Engineer: A phenylalanine on a target strand offers this nanobody both a ring to lean on and a backbone to pair with. The target is an HNH nuclease domain-containing protein from Bacillota, possibly just one domain of it.

Target sequence: MPRKSKNKFNIHGDIISIMREGWEQMAFATYREDYYEELSTHTWTLSNGYPTNATLGGGLHRYMMAKWYGDDVLRDLTEKGYVVDHMNNDHMDCRISNLEFLKHNRNVAKRTVFG

Starting nanobody: QVQLVESGGGLVQAGGSLRLSCAASGRTDLRIDMGWFRQAQGKEREFVATIDGDDGNKYYTNSVKGRFTISRDDATNTVYLQMNSLKPEDTAIYYCAAVYASVDIDYDDPNDYLYWGQGTQVTVSS

The predicted pose of the binder on its target:
């Protein structure tokens, strides 16, 4: 039996907003009917600034990419040295439009807007 | 999750033209980079051309610039390679390759592409 989540969830178009008492900002994800019940019946906590649930495999960003592209794609790219990167560098923003697969070396060398 | 089928290969005399097609099916709701690689007998697979799934920018290896043109029909999820002024050294099996646009790749690295067609033979006689 799923437990009631300690987060508050709202849907605004195709955006899920996720909040929890004590957070300084909301997290965001992309709505899709096939996984929303699973996502919204688990509690997401912050671990090193990342929304995380151990039962669902760790970071919300990785959960989203697994649901969007498939578990096999996430696994295969991880084995090739890719990480899931937040394009705007906001780890709370896990909308699909803000996520990419990025080779680890490029992620480490990723620059700020200006140098 | 993405299937690619090439067509249009064949035998042609030097100076001739061929048009290759690659039809994508499956997860075509997702934006994809699509491109062409080729492999001549006894050589490694080499990059020919790619069209970016996000911005439509086109990239070519130097030996085909000005002779080959890549294009895409989004309505049919089909990529084309128009090959003009063909030379015997263009003889190879031509492979269509694809990867999701959300994956940051080196366009000329075959290891960065997830999906591959079966290949179509292009033979250019002198």

How do they meet?

Analyst: Every structure and outcome here is computed rather than measured. The binder's CDR3 loop pairs with the backbone of that phenylalanine, F101, covers target Y69, V73, L77 and Y82, and forms salt bridges with target K103 and R106. CDR1 lies beside target W68 and Y69. Each variant is compared with the parent, the best design so far.

Engineer: What does Y to K at position 113 of the binder do?

Analyst: It is predicted to be strongly deleterious, leaving no reliable binding pose. This CDR3 tyrosine only grazes target K80, so its ring may matter more for supporting the loop.

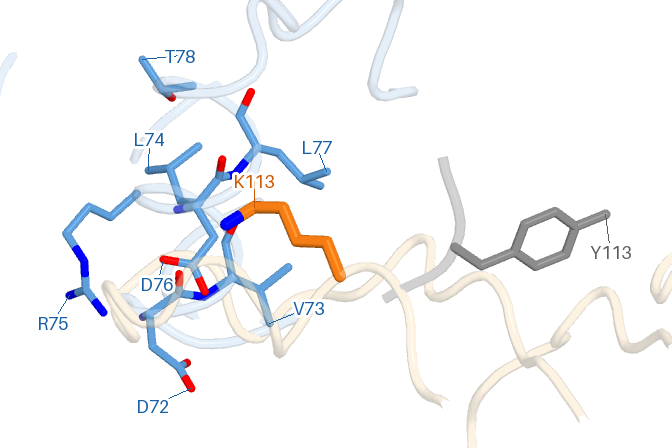
Y to K at position 113, overlaid on the parent's pose, with the old side chain gray, the new orange, and target residues including V73, D76 and L77 blue. Dashes in these pictures mark polar contacts in a single prediction; the text counts only contacts that most of the models share.

Engineer: And S to Q at position 102, in CDR3?

Analyst: That is predicted to be neutral, so serine stays. Glutamine trades a hydrogen bond to target Y69 for one to the target L99 backbone, and rests against target Y69 and E100. Backbone pairing with target F101 persists.

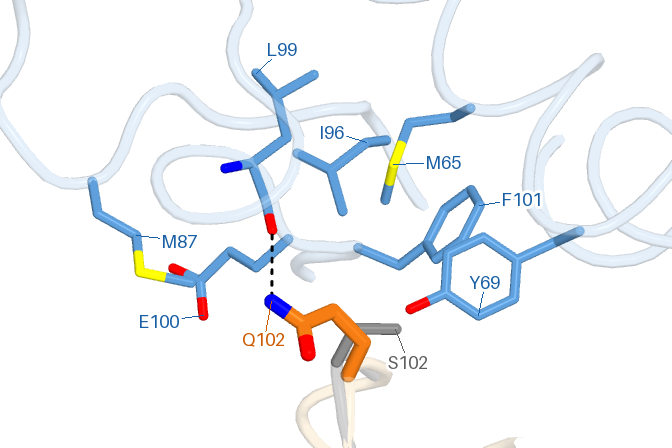
S to Q at position 102, with target Y69, L99, E100 and F101.

Engineer: What about D to K at position 112, also in CDR3?

Analyst: A large predicted loss, with no dependable pose. The aspartate forms a salt bridge with target K103, and lysine probably turns that attraction into repulsion.

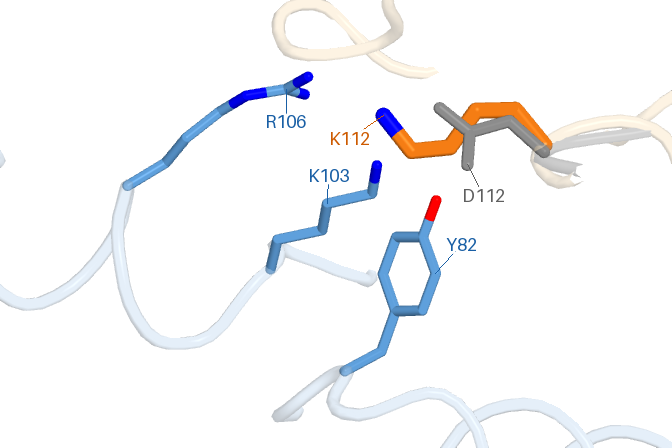
D to K at position 112, overlaid on the parent's pose, with target Y82, K103 and R106.

Engineer: Suppose we combine S to L at position 102, D to E at position 104 and D to E at position 112.

Analyst: The combination is predicted to be deleterious. Binder L102 lies against target Y69 and F101 but loses serine's hydrogen bonds. Binder E104 merely brushes target Y82, giving up aspartate's pairing with target F101 and salt bridge to target R106. Binder E112 reaches both target K103 and R106, but the pose shifts. The lost backbone pairing is a plausible cause.

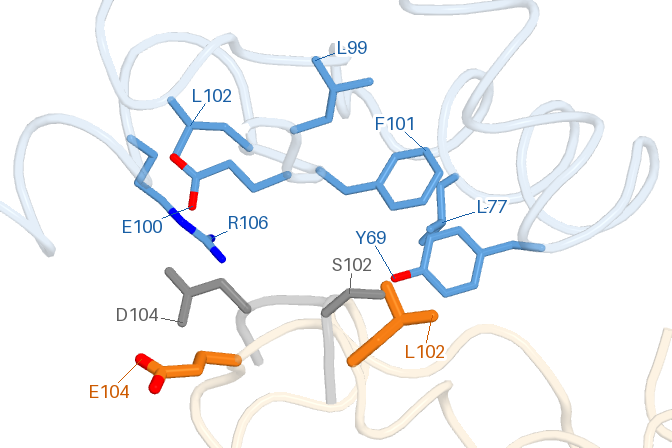
D to E at position 104 and S to L at position 102, with target Y69, F101 and R106.

Engineer: How does L to I at position 30, in CDR1, fare?

Analyst: It is predicted to be tolerated, without gain, and leucine stays. These similarly sized hydrophobic side chains both sit against target Y69.

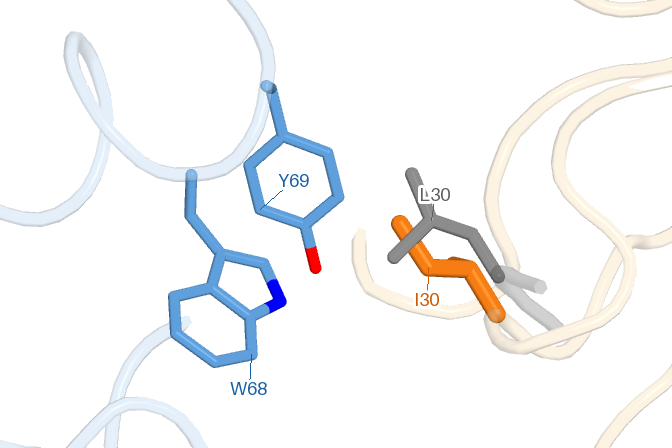
L to I at position 30, with target W68 and Y69.

Engineer: And V to I at position 103, D to N at position 104 and D to W at position 112?

Analyst: This variant is predicted to be severely damaging and cannot be placed reliably. In the parent, V103 nestles among target L77, Y82 and F101, while the aspartates pair with target R106 and K103. Lost charge or added bulk could be responsible.

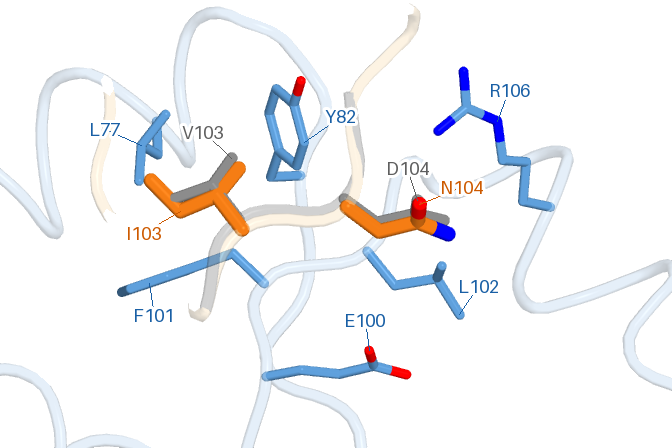
D to N at position 104 and V to I at position 103, overlaid on the parent's pose, with target Y82, F101 and R106.

Engineer: What of Y to N at position 100, S to L at position 102 and D to E at position 109?

Analyst: These CDR3 mutations bring a large predicted loss and an uncertain pose. They remove the binder ring covering target Y69 and V73 and the hydroxyl bonding to Y69. Binder D109 only skims target K103, but no mutation can be singled out.

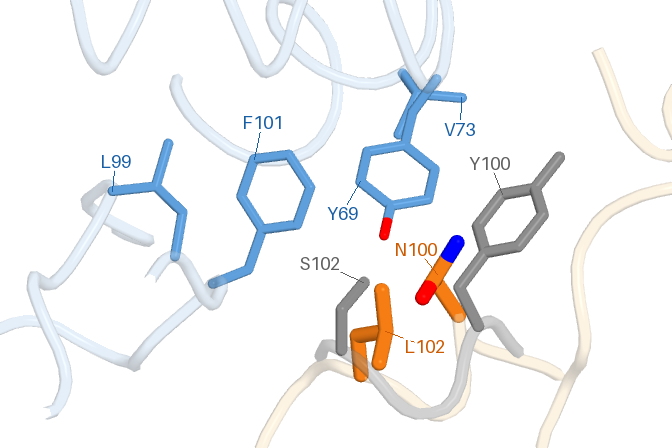
S to L at position 102 and Y to N at position 100, with target Y69, V73 and F101.

Engineer: And D to E at position 106, in CDR3?

Analyst: It is predicted to be neutral and is not kept. Aspartate's salt bridges to target K103 and R106 dwindle to a faint touch on the arginine, suggesting they are dispensable in this parent.

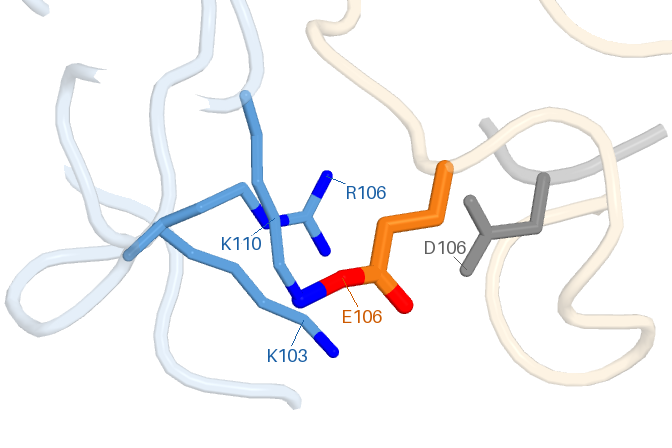
D to E at position 106, with target K103, R106 and K110.

Engineer: How about S to G at position 102, D to F at position 104 and N to D at position 111?

Analyst: A predicted loss, although backbone pairing with target F101 survives. Glycine drops the hydrogen bond to target Y69, phenylalanine lies against target L102 and R106 without a salt bridge, and binder position 111 loses its backbone hydrogen bond to target K80. Binder V103 also leaves target L77. Any of these could contribute.

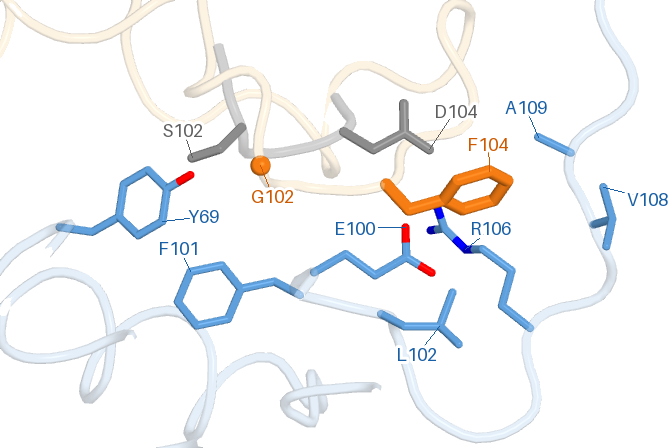
D to F at position 104 and S to G at position 102, with target Y69, F101, L102 and R106.

Engineer: What does Y to D at position 100 do?

Analyst: It is predicted to be strongly deleterious, with no trustworthy pose. A small charged side chain is probably a poor substitute for a ring against the largely nonpolar target Y69 and V73.

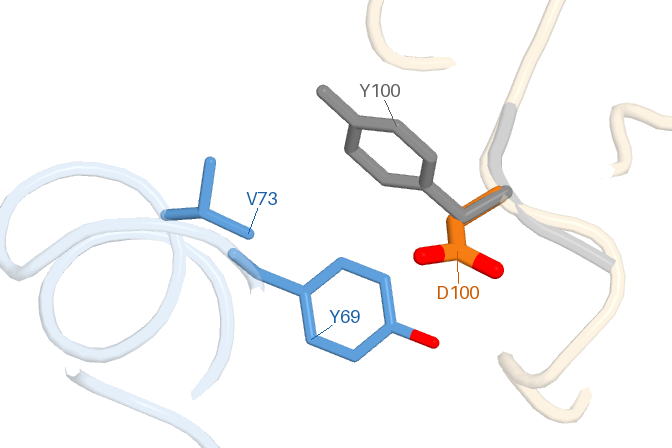
Y to D at position 100, overlaid on the parent's pose, with target Y69 and V73.

Engineer: And D to R at position 52, in CDR2?

Analyst: This is predicted to be beneficial, and the variant becomes the parent. Neither residue touches the target consistently, so the contacts do not explain it.

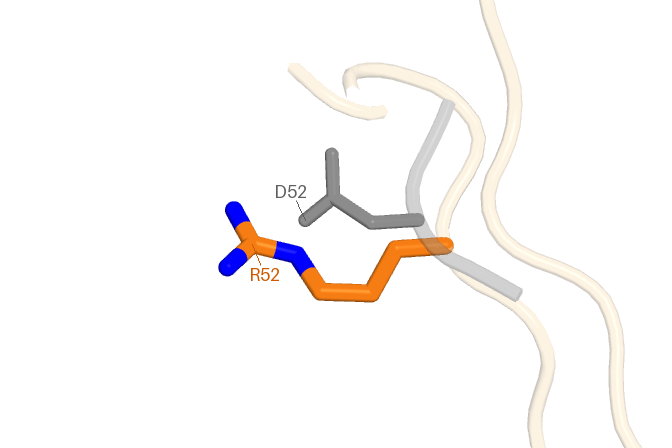
D to R at position 52, with no target residue near enough to draw.

Engineer: What about L to I at position 30, N to L at position 111 and Y to R at position 113?

Analyst: A large predicted loss, and the pose becomes unreliable. The parent's N111 and Y113 both meet target K80, the latter only lightly. Since isoleucine at 30 is tolerated in the starting design and lysine at 113 is not, arginine is a reasonable suspect, though leucine at 111 may contribute.

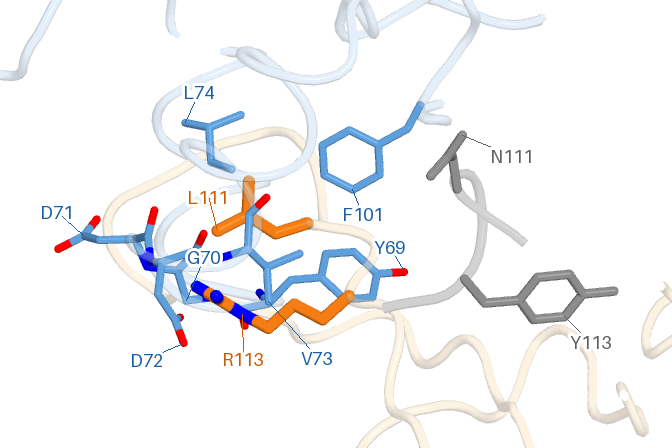
N to L at position 111 and Y to R at position 113, overlaid on the parent's pose, with target Y69, V73 and F101.

Engineer: And L to Y at position 30, K to T at position 58 and Y to P at position 107?

Analyst: Together they are predicted to be advantageous, and all carry forward. Binder Y30 keeps leucine's contact with target Y69, extends over target W68 and hydrogen bonds to its backbone. Binder R27 gains a bond to the target Y69 backbone. Tyrosine's ring and hydroxyl seem to suit this aromatic patch. Positions 58 in CDR2 and 107 in CDR3 make no lasting target contact before or after, but could help indirectly.

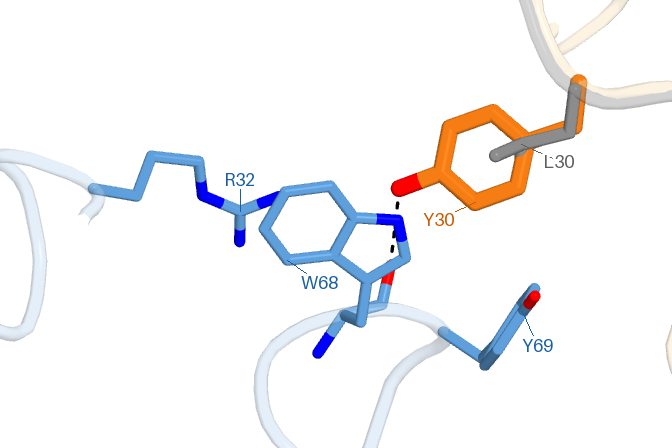
L to Y at position 30, with target R32, W68 and Y69.

Engineer: How does Y to L at position 115, in CDR3, fare?

Analyst: It is predicted to be severely damaging. A glancing contact with target V73 disappears, as do hydrogen bonds from binder Q1 to target D72 and binder R27 to the target Y69 backbone. The ring may help position neighboring parts of the binder.

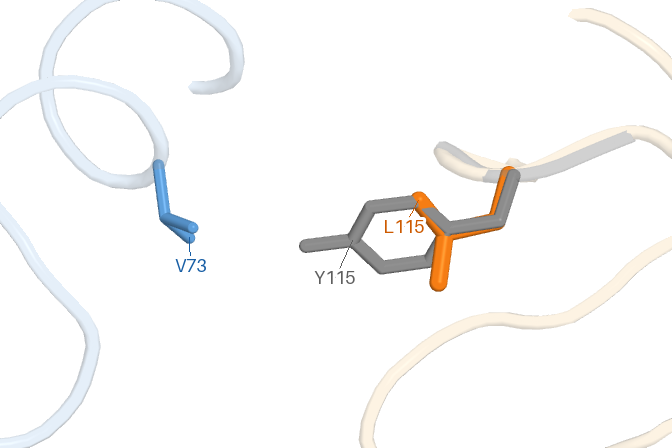
Y to L at position 115, with target V73.

Engineer: What about D to V at position 104 with D to E at position 106?

Analyst: A predicted gain, and both join the parent. Valine gives up aspartate's bonds to target R106 but removes a negative charge near target E100, resting against it and target L102 while still pairing with target F101. Binder E106 keeps the salt bridge to target R106, though not K103, and binder D109 and D112 now reach that arginine too. Relieved repulsion is plausible, but valine is never tested alone.

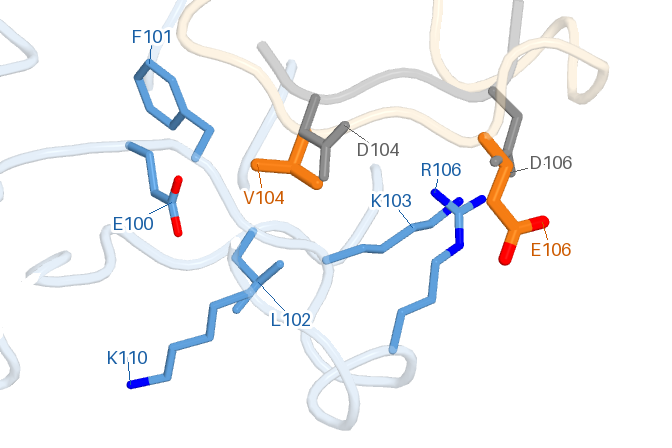
D to V at position 104 and D to E at position 106, with target E100, L102, K103 and R106.

Engineer: And Y to L at position 30 with V to I at position 103?

Analyst: The pair is predicted to be strongly deleterious. Leucine keeps target Y69 but loses tyrosine's contacts with target W68. Isoleucine meets the same residues as valine, yet binder Y100 leaves target V73 and binder V104 loses its backbone bond to target Y82. Both lost coverage and crowding may matter.

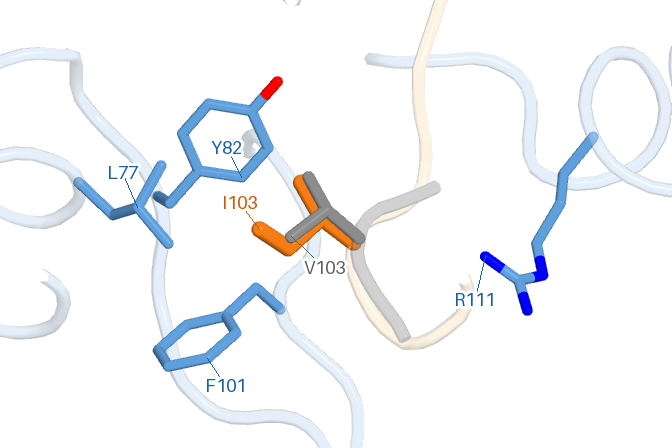
V to I at position 103, with target L77, Y82 and F101.

Engineer: What of E to G at position 106, D to E at position 109 and Y to H at position 113?

Analyst: They give a large predicted loss. Glycine forfeits a salt bridge to target R106, as does binder D112, although binder E109 keeps its own. Histidine touches target F114, while binder N111 loses its bond to target K80. The loop may be rearranging, with no single mutation clearly responsible.

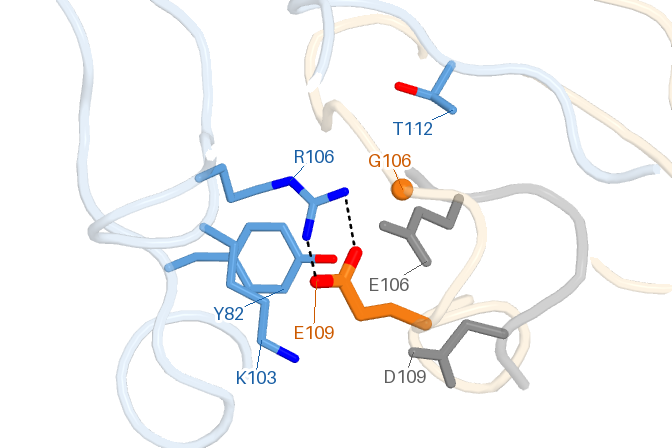
D to E at position 109 and E to G at position 106, with target Y82, K103 and R106.

Engineer: Which design comes out best?

Analyst: The one carrying Y30, R52, T58, V104, E106 and P107, a large predicted gain over the start, with a confidently modelled interface.

Its sequence: QVQLVESGGGLVQAGGSLRLSCAASGRTDYRIDMGWFRQAQGKEREFVATIRGDDGNTYYTNSVKGRFTISRDDATNTVYLQMNSLKPEDTAIYYCAAVYASVVIEPDDPNDYLYWGQGTQVTVSS

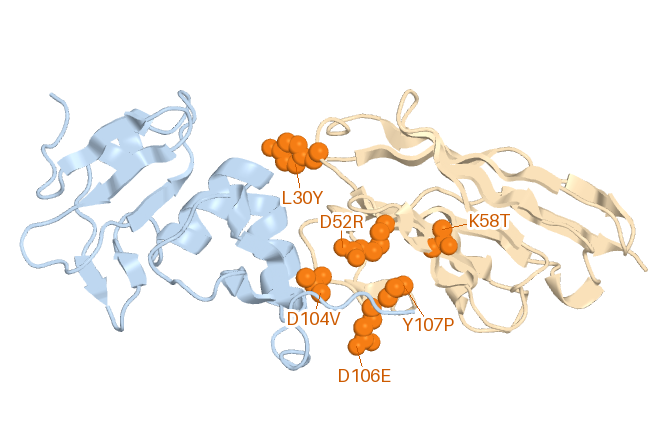
The whole final complex, target pale blue and binder pale orange, with side chains that differ from the start as orange spheres.

Engineer: So what does this target want from a binder?

Analyst: The predictions favor a CDR3 whose backbone at 102 and 104 pairs with target F101, with serine or glutamine at 102, valine at 103 in the hydrophobic patch, and valine at 104 beside target E100. They favor binder tyrosines at 30 and 100 to cover target W68, Y69 and V73, and acidic side chains at binder 106, 109 and especially 112 facing target K103 and R106. Several of these preferences rest on combined mutations.

They disfavor aspartate at binder 100, positive charge at 112 or 113, and replacing the tyrosines at 113 and 115. Those rings, like the favored arginine at 52, appear to matter despite little or no contact with the target.